Side-chain swaps in an antibody Fv against an antitoxin VbhA domain-containing protein

Target sequence, possibly a single domain of the protein: MSRLVREWLLALGLYHLTTHEDRKEIDRIIEERYGMYCDDAIAQGLVSEEEFREIVEAVLRRRRKRKKVELVEIA

Starting Fv: VH: QVQLVQSGSELKKPGASVKVSCKASGYSFTYGVMHWVRQAPGQGLEWMGWIEIYKGKPTYADDFKGRFVFSLDTSVSTAYLQISSLKAEDTAVYYCARIELKTLSLAYWGQGTLVTVSS VL: DIVMTQSPLSLPVTPGEPASISCKSSQSLLFESIGKSSLAWYLQKPGQSPQLLIYWDSNRASGVPDRFSGSGSGTDFTLKISRVEAEDVGVYYCKQNVGLPAFGQGTKLEIK

Predicted starting complex, target first:
């Protein structure tokens, strides 16, 4: 798991809103977009704050959607 | 561009309360962390704590657990520091500050708010 | 808890001469994945808010003259000014962002 992704989430006040799985997904999305380890992409300045926020929002939105589907299936 | 504009200086008596505001502009005030830093006259910078904007979750440094309260009004992109039961030793300049992700450092500072507590 | 220790606390200098400020952390600030330490330097000029000078141990912030340089890694860090100018007076702070933020005590640079 990326240490820079962790620090960026802490700096945005989002770390405690994400699960370990969410953070892995964030890492994976960055790595897919840039074809390299996520800390390297961040350190090279390839990931802007705006792009990072969008990725986190997308991951959190997908988790809320999955949670809603799971509740419907149980009921 | 990111700007942090703080409320004006305050002159208070011991036992009173004060509420310092820090209005953010040039940025979406949805996510992020607002830091608060104290500087007593002739002294160094003291980190007081921060507030996570999304959930309004504060974290306080040990010396600031008690009479110091961080809060937000996201409808006006503003963070607040409230100090209750003011003491003479609360006389200081209070800064709000924000991290820039690229530097992972406090790149944006308010101009500071002088709070003077005297009888 | 990470403790930041600066030395000296007071630094009188003659204009045109070099200056050096030391900062030590009680724990390593190194991010091994990128080979840099999460250590910043700030200058607070008289009557002003602090301003960022150096980030990630050695990178100059925008608009900072090249006479300022940061060096060091892990636990030992140095800020150098190659030729001190009158506008460089103020208090210099180191700060770390590993865990809870902590400032050094400050180093007051003054013209003697």

The site is mostly helical. It includes a largely hydrophobic stretch from target R3 to L17, along with residues from Y37 to E57, several of them acidic. Numbering is sequential along each chain and follows no antibody scheme. All structures and outcomes here are model predictions, and none has been measured experimentally. Each design is compared with the parent, the best design up to that point.

1. The first design combines heavy-chain Y27->A and Y31->R, both in CDR-H1. Y27 makes no steady target contact, while Y31 lies against target L14 and E57 and hydrogen-bonds to E57. The variant is predicted to be a severely compromised binder. It has no reliable binding pose. Arginine could in principle pair with E57, but it lacks tyrosine's ring, and removing Y27 may unsettle the loop. The two effects cannot be separated here.

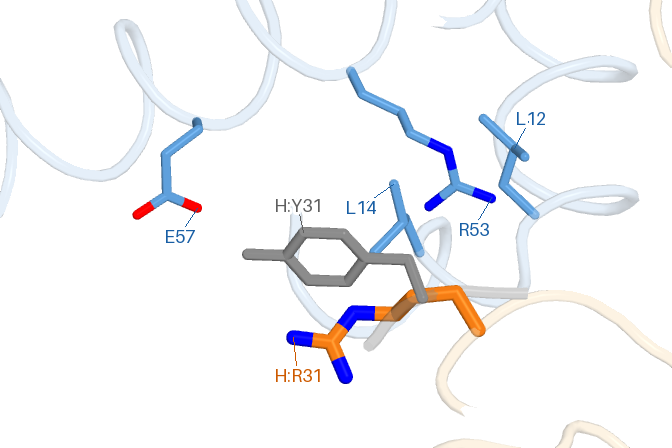
Heavy-chain Y31->R near target L12, L14, R53 and E57, with the old side chain in gray, the new one in orange and target residues in blue. Each close-up shows one of several predicted models, with close polar atoms joined by dashes; the description keeps to bonds found in a majority of the models.

2. Heavy-chain I99->R replaces a CDR-H3 residue that rests on target A11. The swap is expected to impair binding. The variant cannot be placed on the target with confidence. A long, charged side chain is likely a poor match for the small, nonpolar surface of alanine.

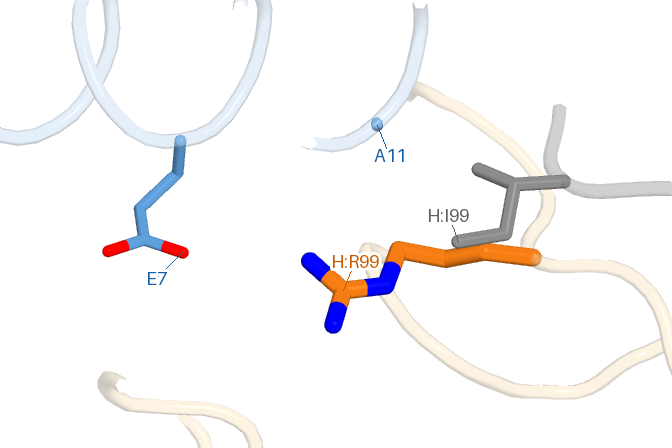
Heavy-chain I99->R with target E7 and A11.

3. Heavy-chain Y31->H alone changes the ring that contacts target L14 and E57. The variant shows poorer predicted binding. No dependable pose emerges. Histidine is aromatic but smaller and more polar than tyrosine, so it may cover L14 less well and fall short of E57.

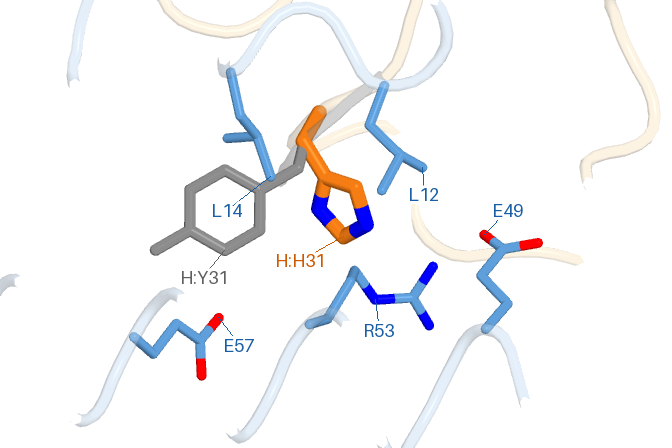
Heavy-chain Y31->H with target L12, L14, E49, R53 and E57.

4. Heavy-chain Y31->Q puts a flexible amide at the same contact with target L14 and E57. In the model, this variant behaves as a badly compromised binder. Its placement is again uncertain. Glutamine can form hydrogen bonds but has no ring, and it fares worse than histidine, which suggests that a broad aromatic surface matters here.

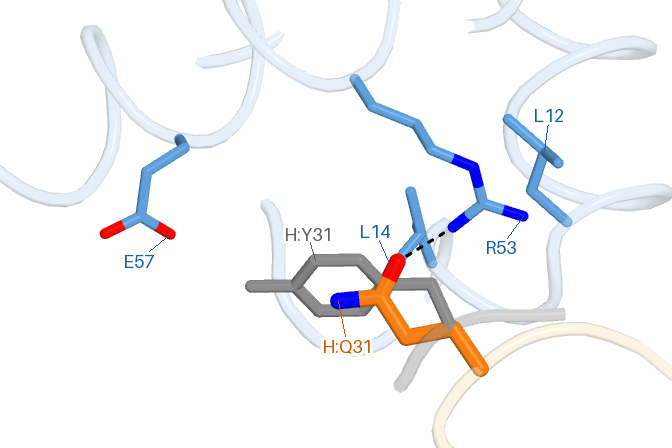
Heavy-chain Y31->Q with target L12, L14, R53 and E57.

5. Heavy-chain K57->R alters a CDR-H2 residue that only grazes target H16. The swap is predicted to improve binding. R57 lies against H16 and hydrogen-bonds to it. The charge is unchanged, so the gain likely comes from arginine's longer reach and its flat guanidinium group, which offers both a packing surface and several hydrogen-bond donors. This design becomes the parent.

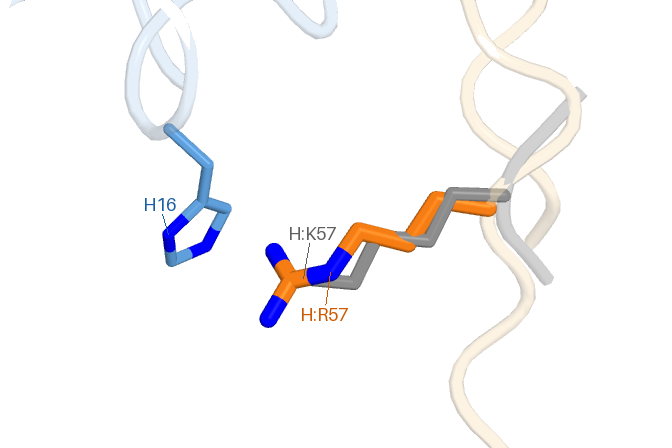
Heavy-chain K57->R beside target H16.

6. This design pairs heavy-chain Y54->W in CDR-H2 with heavy-chain I99->V. Y54 sits against target L17, and I99 against A11. The variant shows essentially unchanged predicted binding. W54 keeps the L17 contact, V99 only brushes A11, and light-chain S33 no longer packs against target D39. Both swaps preserve the chemical class of the residue and may simply be tolerated, although a gain from one could mask a loss from the other. Neither is carried forward.

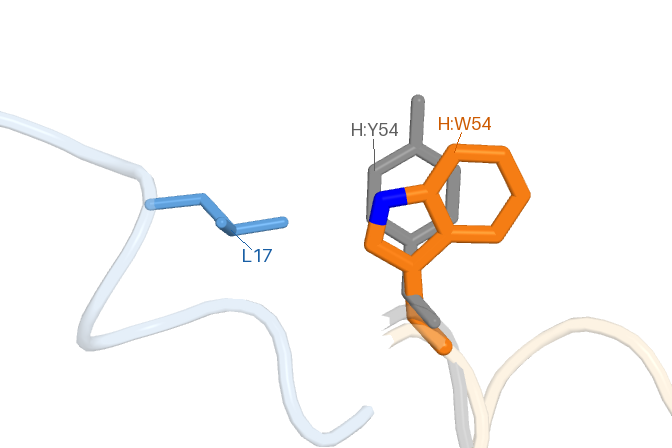
Heavy-chain Y54->W beside target L17.

7. Heavy-chain L104->V shortens a CDR-H3 side chain that lies across target E7 and W8. The variant is predicted to be a heavily compromised binder. The model finds no convincing pose. Valine is also hydrophobic, but it is one carbon smaller and branches next to the backbone, so it probably cannot fill the space beside W8 as leucine does.

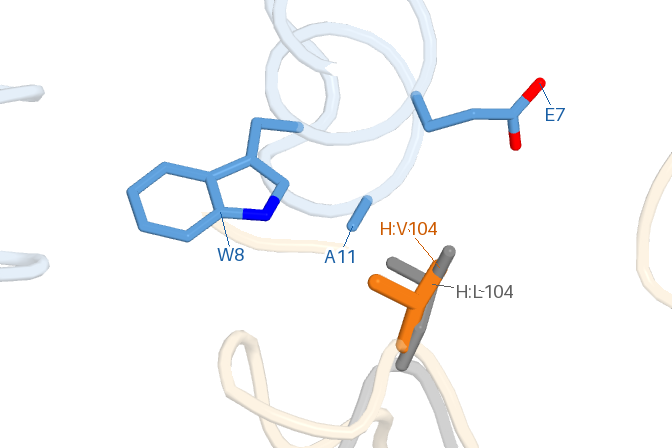
Heavy-chain L104->V with target E7, W8 and A11.

8. Heavy-chain R98->K changes a CDR-H3 residue that forms a salt bridge with target E49 while sitting near the like charge of target R53. The swap makes little difference to computed binding. K98 has no persistent target contact. Losing the attraction to E49 may be offset by relief from R53, or the salt bridge may contribute little to begin with. The parent keeps R98.

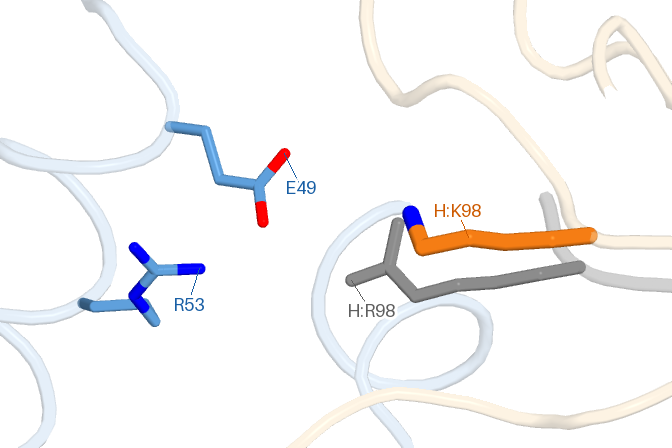
Heavy-chain R98->K with target E49 and R53.

9. Heavy-chain Y31->W enlarges the ring that, in the current parent, contacts target L14, R53 and E57 and hydrogen-bonds to E57. The variant shows about the same predicted binding. W31 retains all three packing contacts without the hydrogen bond, and light-chain I34 picks up a contact with target D39. Taken with the histidine and glutamine results, this suggests that a large aromatic face matters more than the hydroxyl group. Y31 stays.

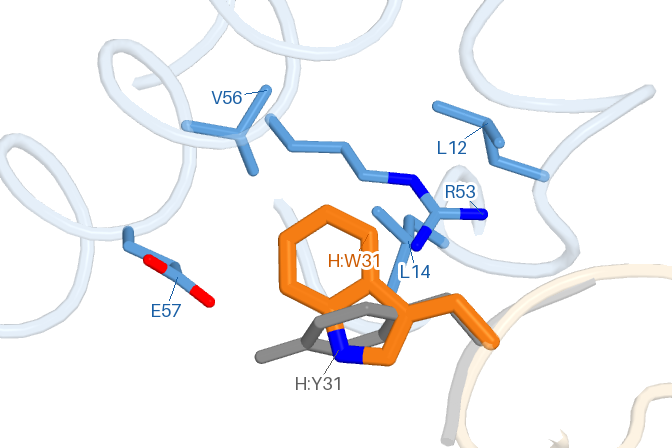
Heavy-chain Y31->W with target L12, L14, R53, V56 and E57.

10. Light-chain E32->D shortens an acidic CDR-L1 residue that has no stable contact with the target. The variant is modelled as a binder roughly equivalent to the parent. D32 makes no lasting contact either. A swap that keeps the charge and lies clear of the target plausibly changes little, and it is not retained.

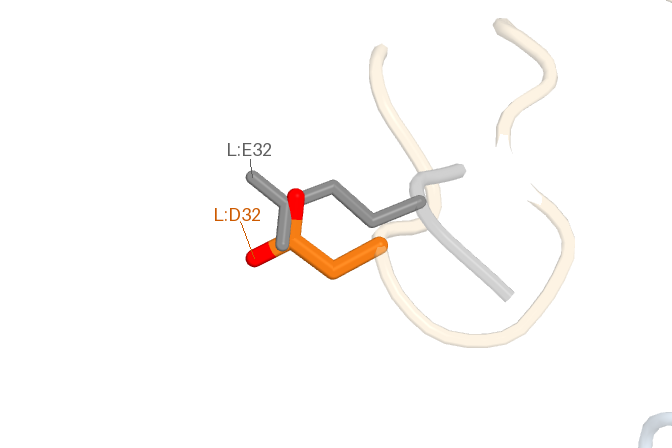
Light-chain E32->D, with no target residue close enough to be drawn.

11. Heavy-chain L101->D introduces a carboxylate in CDR-H3 where leucine nestles against target W8, L12 and E49. The swap is predicted to impair binding severely. No trustworthy pose is obtained. Aspartate would give up the nonpolar packing on W8 and L12 and bring a negative charge close to E49, and both changes are likely to be costly.

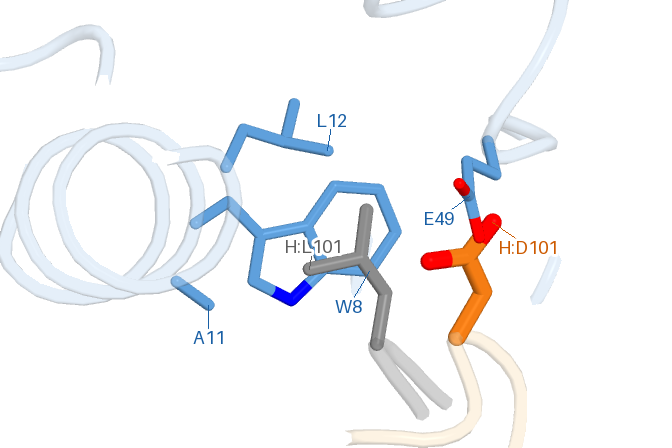
Heavy-chain L101->D laid onto the parent's pose, with target W8, A11, L12 and E49.

12. Heavy-chain L104->I substitutes an isomer for the leucine that contacts target E7 and W8. The variant shows poorer predicted binding. I104 still touches both residues, so the contacts alone do not explain the loss. Isoleucine shares valine's branching near the backbone but restores leucine's volume, and its penalty is milder than valine's. Both shape and size therefore appear to matter.

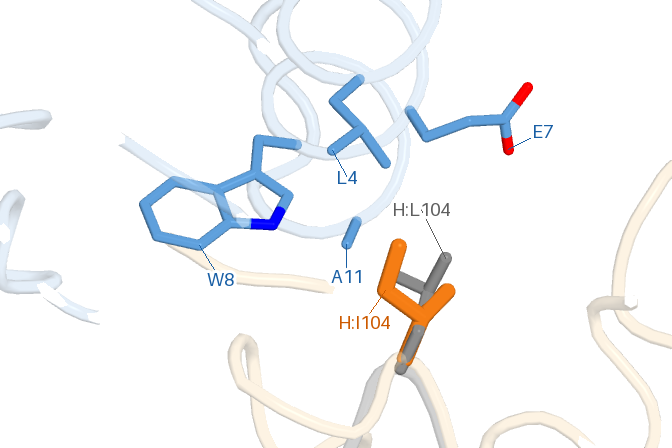
Heavy-chain L104->I with target L4, E7, W8 and A11.

13. This design combines heavy-chain K102->Q in CDR-H3 with light-chain S38->L in CDR-L1. Neither original residue contacts the target consistently. The variant is predicted to be an improved binder. Q102 lies against target W8 and hydrogen-bonds to the backbone of target V47, while L38 lightly touches E7. Heavy-chain V33 also gains packing on target A11, and light-chain I34 on D39. The neutral amide may suit the border of a hydrophobic patch better than a charged lysine, and leucine may fill space near E7, but the credit cannot be divided. Both swaps enter the parent.

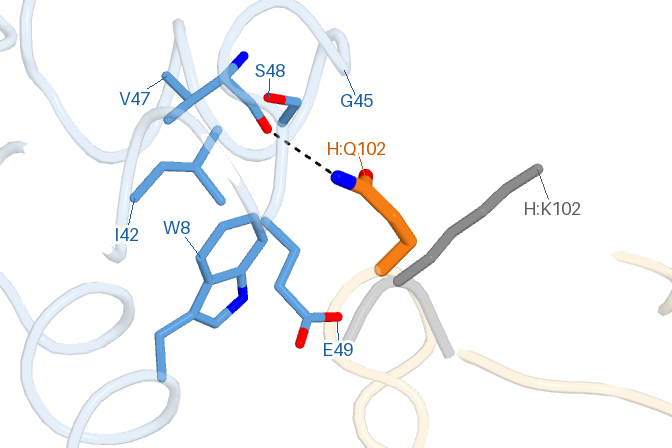
Heavy-chain K102->Q with target W8, I42, G45, V47, S48 and E49.

14. Heavy-chain L101->P returns to the residue that contacts target W8, L12 and E49 and, in this parent, hydrogen-bonds to W8 through its backbone. The swap is expected to weaken binding greatly. P101 keeps all of those contacts, but light-chain S33 and I34 lose theirs with target D39, including the S33 hydrogen bond. Proline's compact, rigid ring may fill the site less fully or reshape the loop enough to shift the Fv. With the aspartate result, this suggests that the position needs leucine's bulk and shape as well as its nonpolar character.

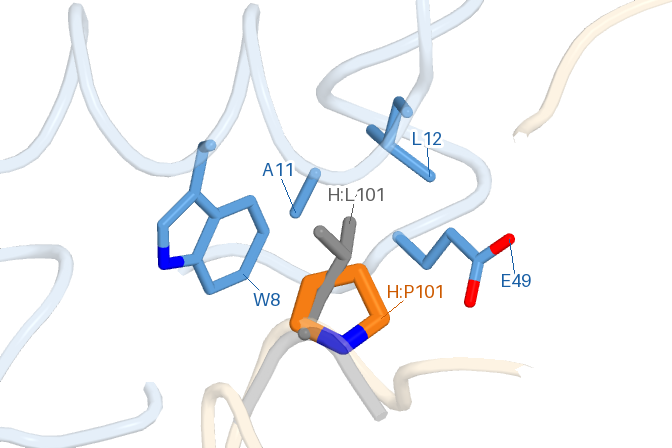
Heavy-chain L101->P with target W8, A11, L12 and E49.

15. Light-chain L38->V trims the recently introduced leucine, which just reaches target E7. The variant shows poorer predicted binding. V38 has no regular target contact, and light-chain S33 loses its packing against target D39. Leucine thus seems to matter more than its marginal contact implies, perhaps by supporting CDR-L1. The comparison favors leucine over valine but does not establish its share of the earlier gain over serine.

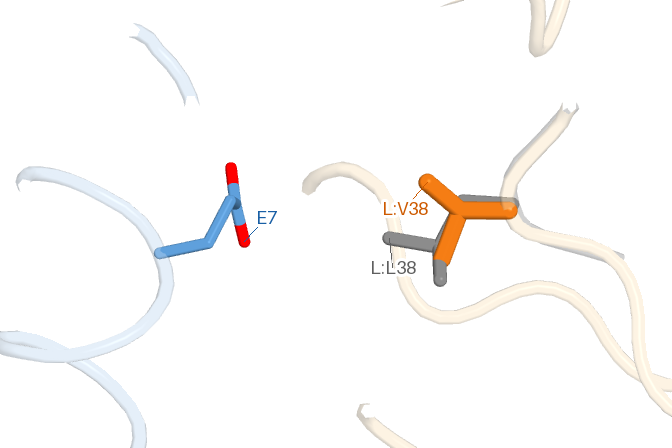
Light-chain L38->V near target E7.

16. Heavy-chain V33->T changes a CDR-H1 residue that packs against target A11 and shares a backbone-to-backbone hydrogen bond with it. The variant is modelled as an improved binder. T33 keeps that bond and replaces the packing contact with a further hydrogen bond to the A11 backbone. Threonine has nearly the shape of valine, so its hydroxyl can probably reach this polar partner without disturbing the fit. The swap is retained.

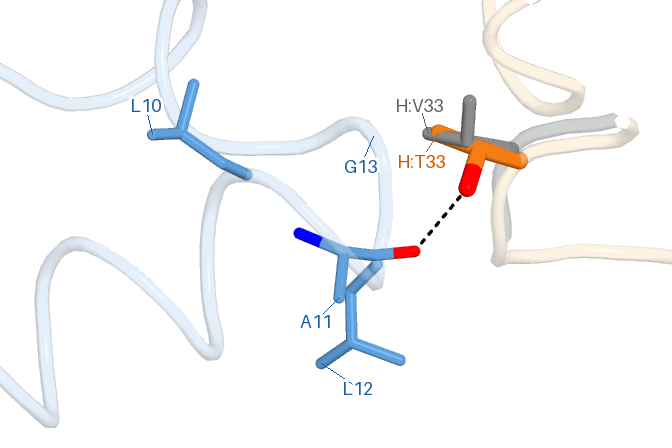
Heavy-chain V33->T with target L10, A11, L12 and G13.

Design 16 is the best overall. It carries heavy-chain V33->T, K57->R and K102->Q with light-chain S38->L. Its predicted binding is far better than that of the starting Fv, and its interface is modelled with confidence.

Final Fv: VH: QVQLVQSGSELKKPGASVKVSCKASGYSFTYGTMHWVRQAPGQGLEWMGWIEIYKGRPTYADDFKGRFVFSLDTSVSTAYLQISSLKAEDTAVYYCARIELQTLSLAYWGQGTLVTVSS VL: DIVMTQSPLSLPVTPGEPASISCKSSQSLLFESIGKSLLAWYLQKPGQSPQLLIYWDSNRASGVPDRFSGSGSGTDFTLKISRVEAEDVGVYYCKQNVGLPAFGQGTKLEIK

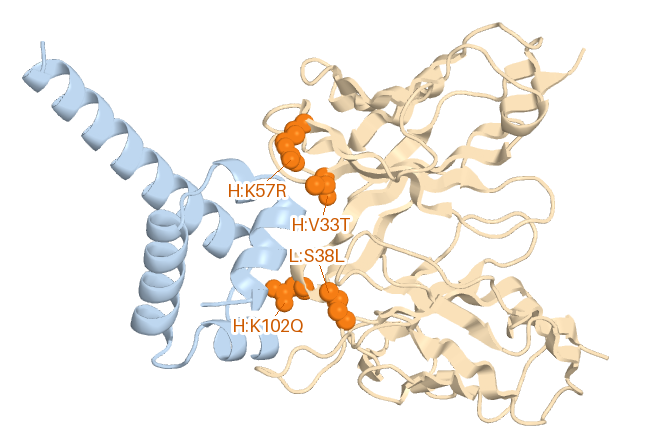
The final complex, with the target in pale blue, the binder in pale orange and the side chains that differ from the start as orange spheres.

The predictions favor a binder that covers the target's hydrophobic stretch with closely fitting side chains. Leucine is preferred at heavy-chain 101, against target W8, A11, L12 and E49, and at heavy-chain 104, against E7 and W8. Heavy-chain 31 needs a large aromatic residue, tyrosine or tryptophan, over target L14, R53 and E57. Heavy-chain Y54 and K55 cover target L17. Light-chain F31, I34 and W56 gather around target L4, and light-chain S33 hydrogen-bonds to D39, although these light-chain positions are not varied here.

Around this core, the predictions favor well-placed hydrogen bonds: threonine at heavy-chain 33 to the target A11 backbone, and arginine at heavy-chain 57 to target H16. Glutamine at heavy-chain 102, which reaches the target V47 backbone, is favored in combination with leucine at light-chain 38. Conservative swaps at heavy-chain 98 and light-chain 32 appear neutral.

The swaps to avoid, according to the predictions, are those that put charge into nonpolar contacts, such as arginine at heavy-chain 99 or aspartate at heavy-chain 101, and those that shrink or remove the ring at heavy-chain 31. Proline at heavy-chain 101, valine or isoleucine at heavy-chain 104, and valine at light-chain 38 are also disfavored, so a hydrophobic replacement is not enough unless its shape also fits.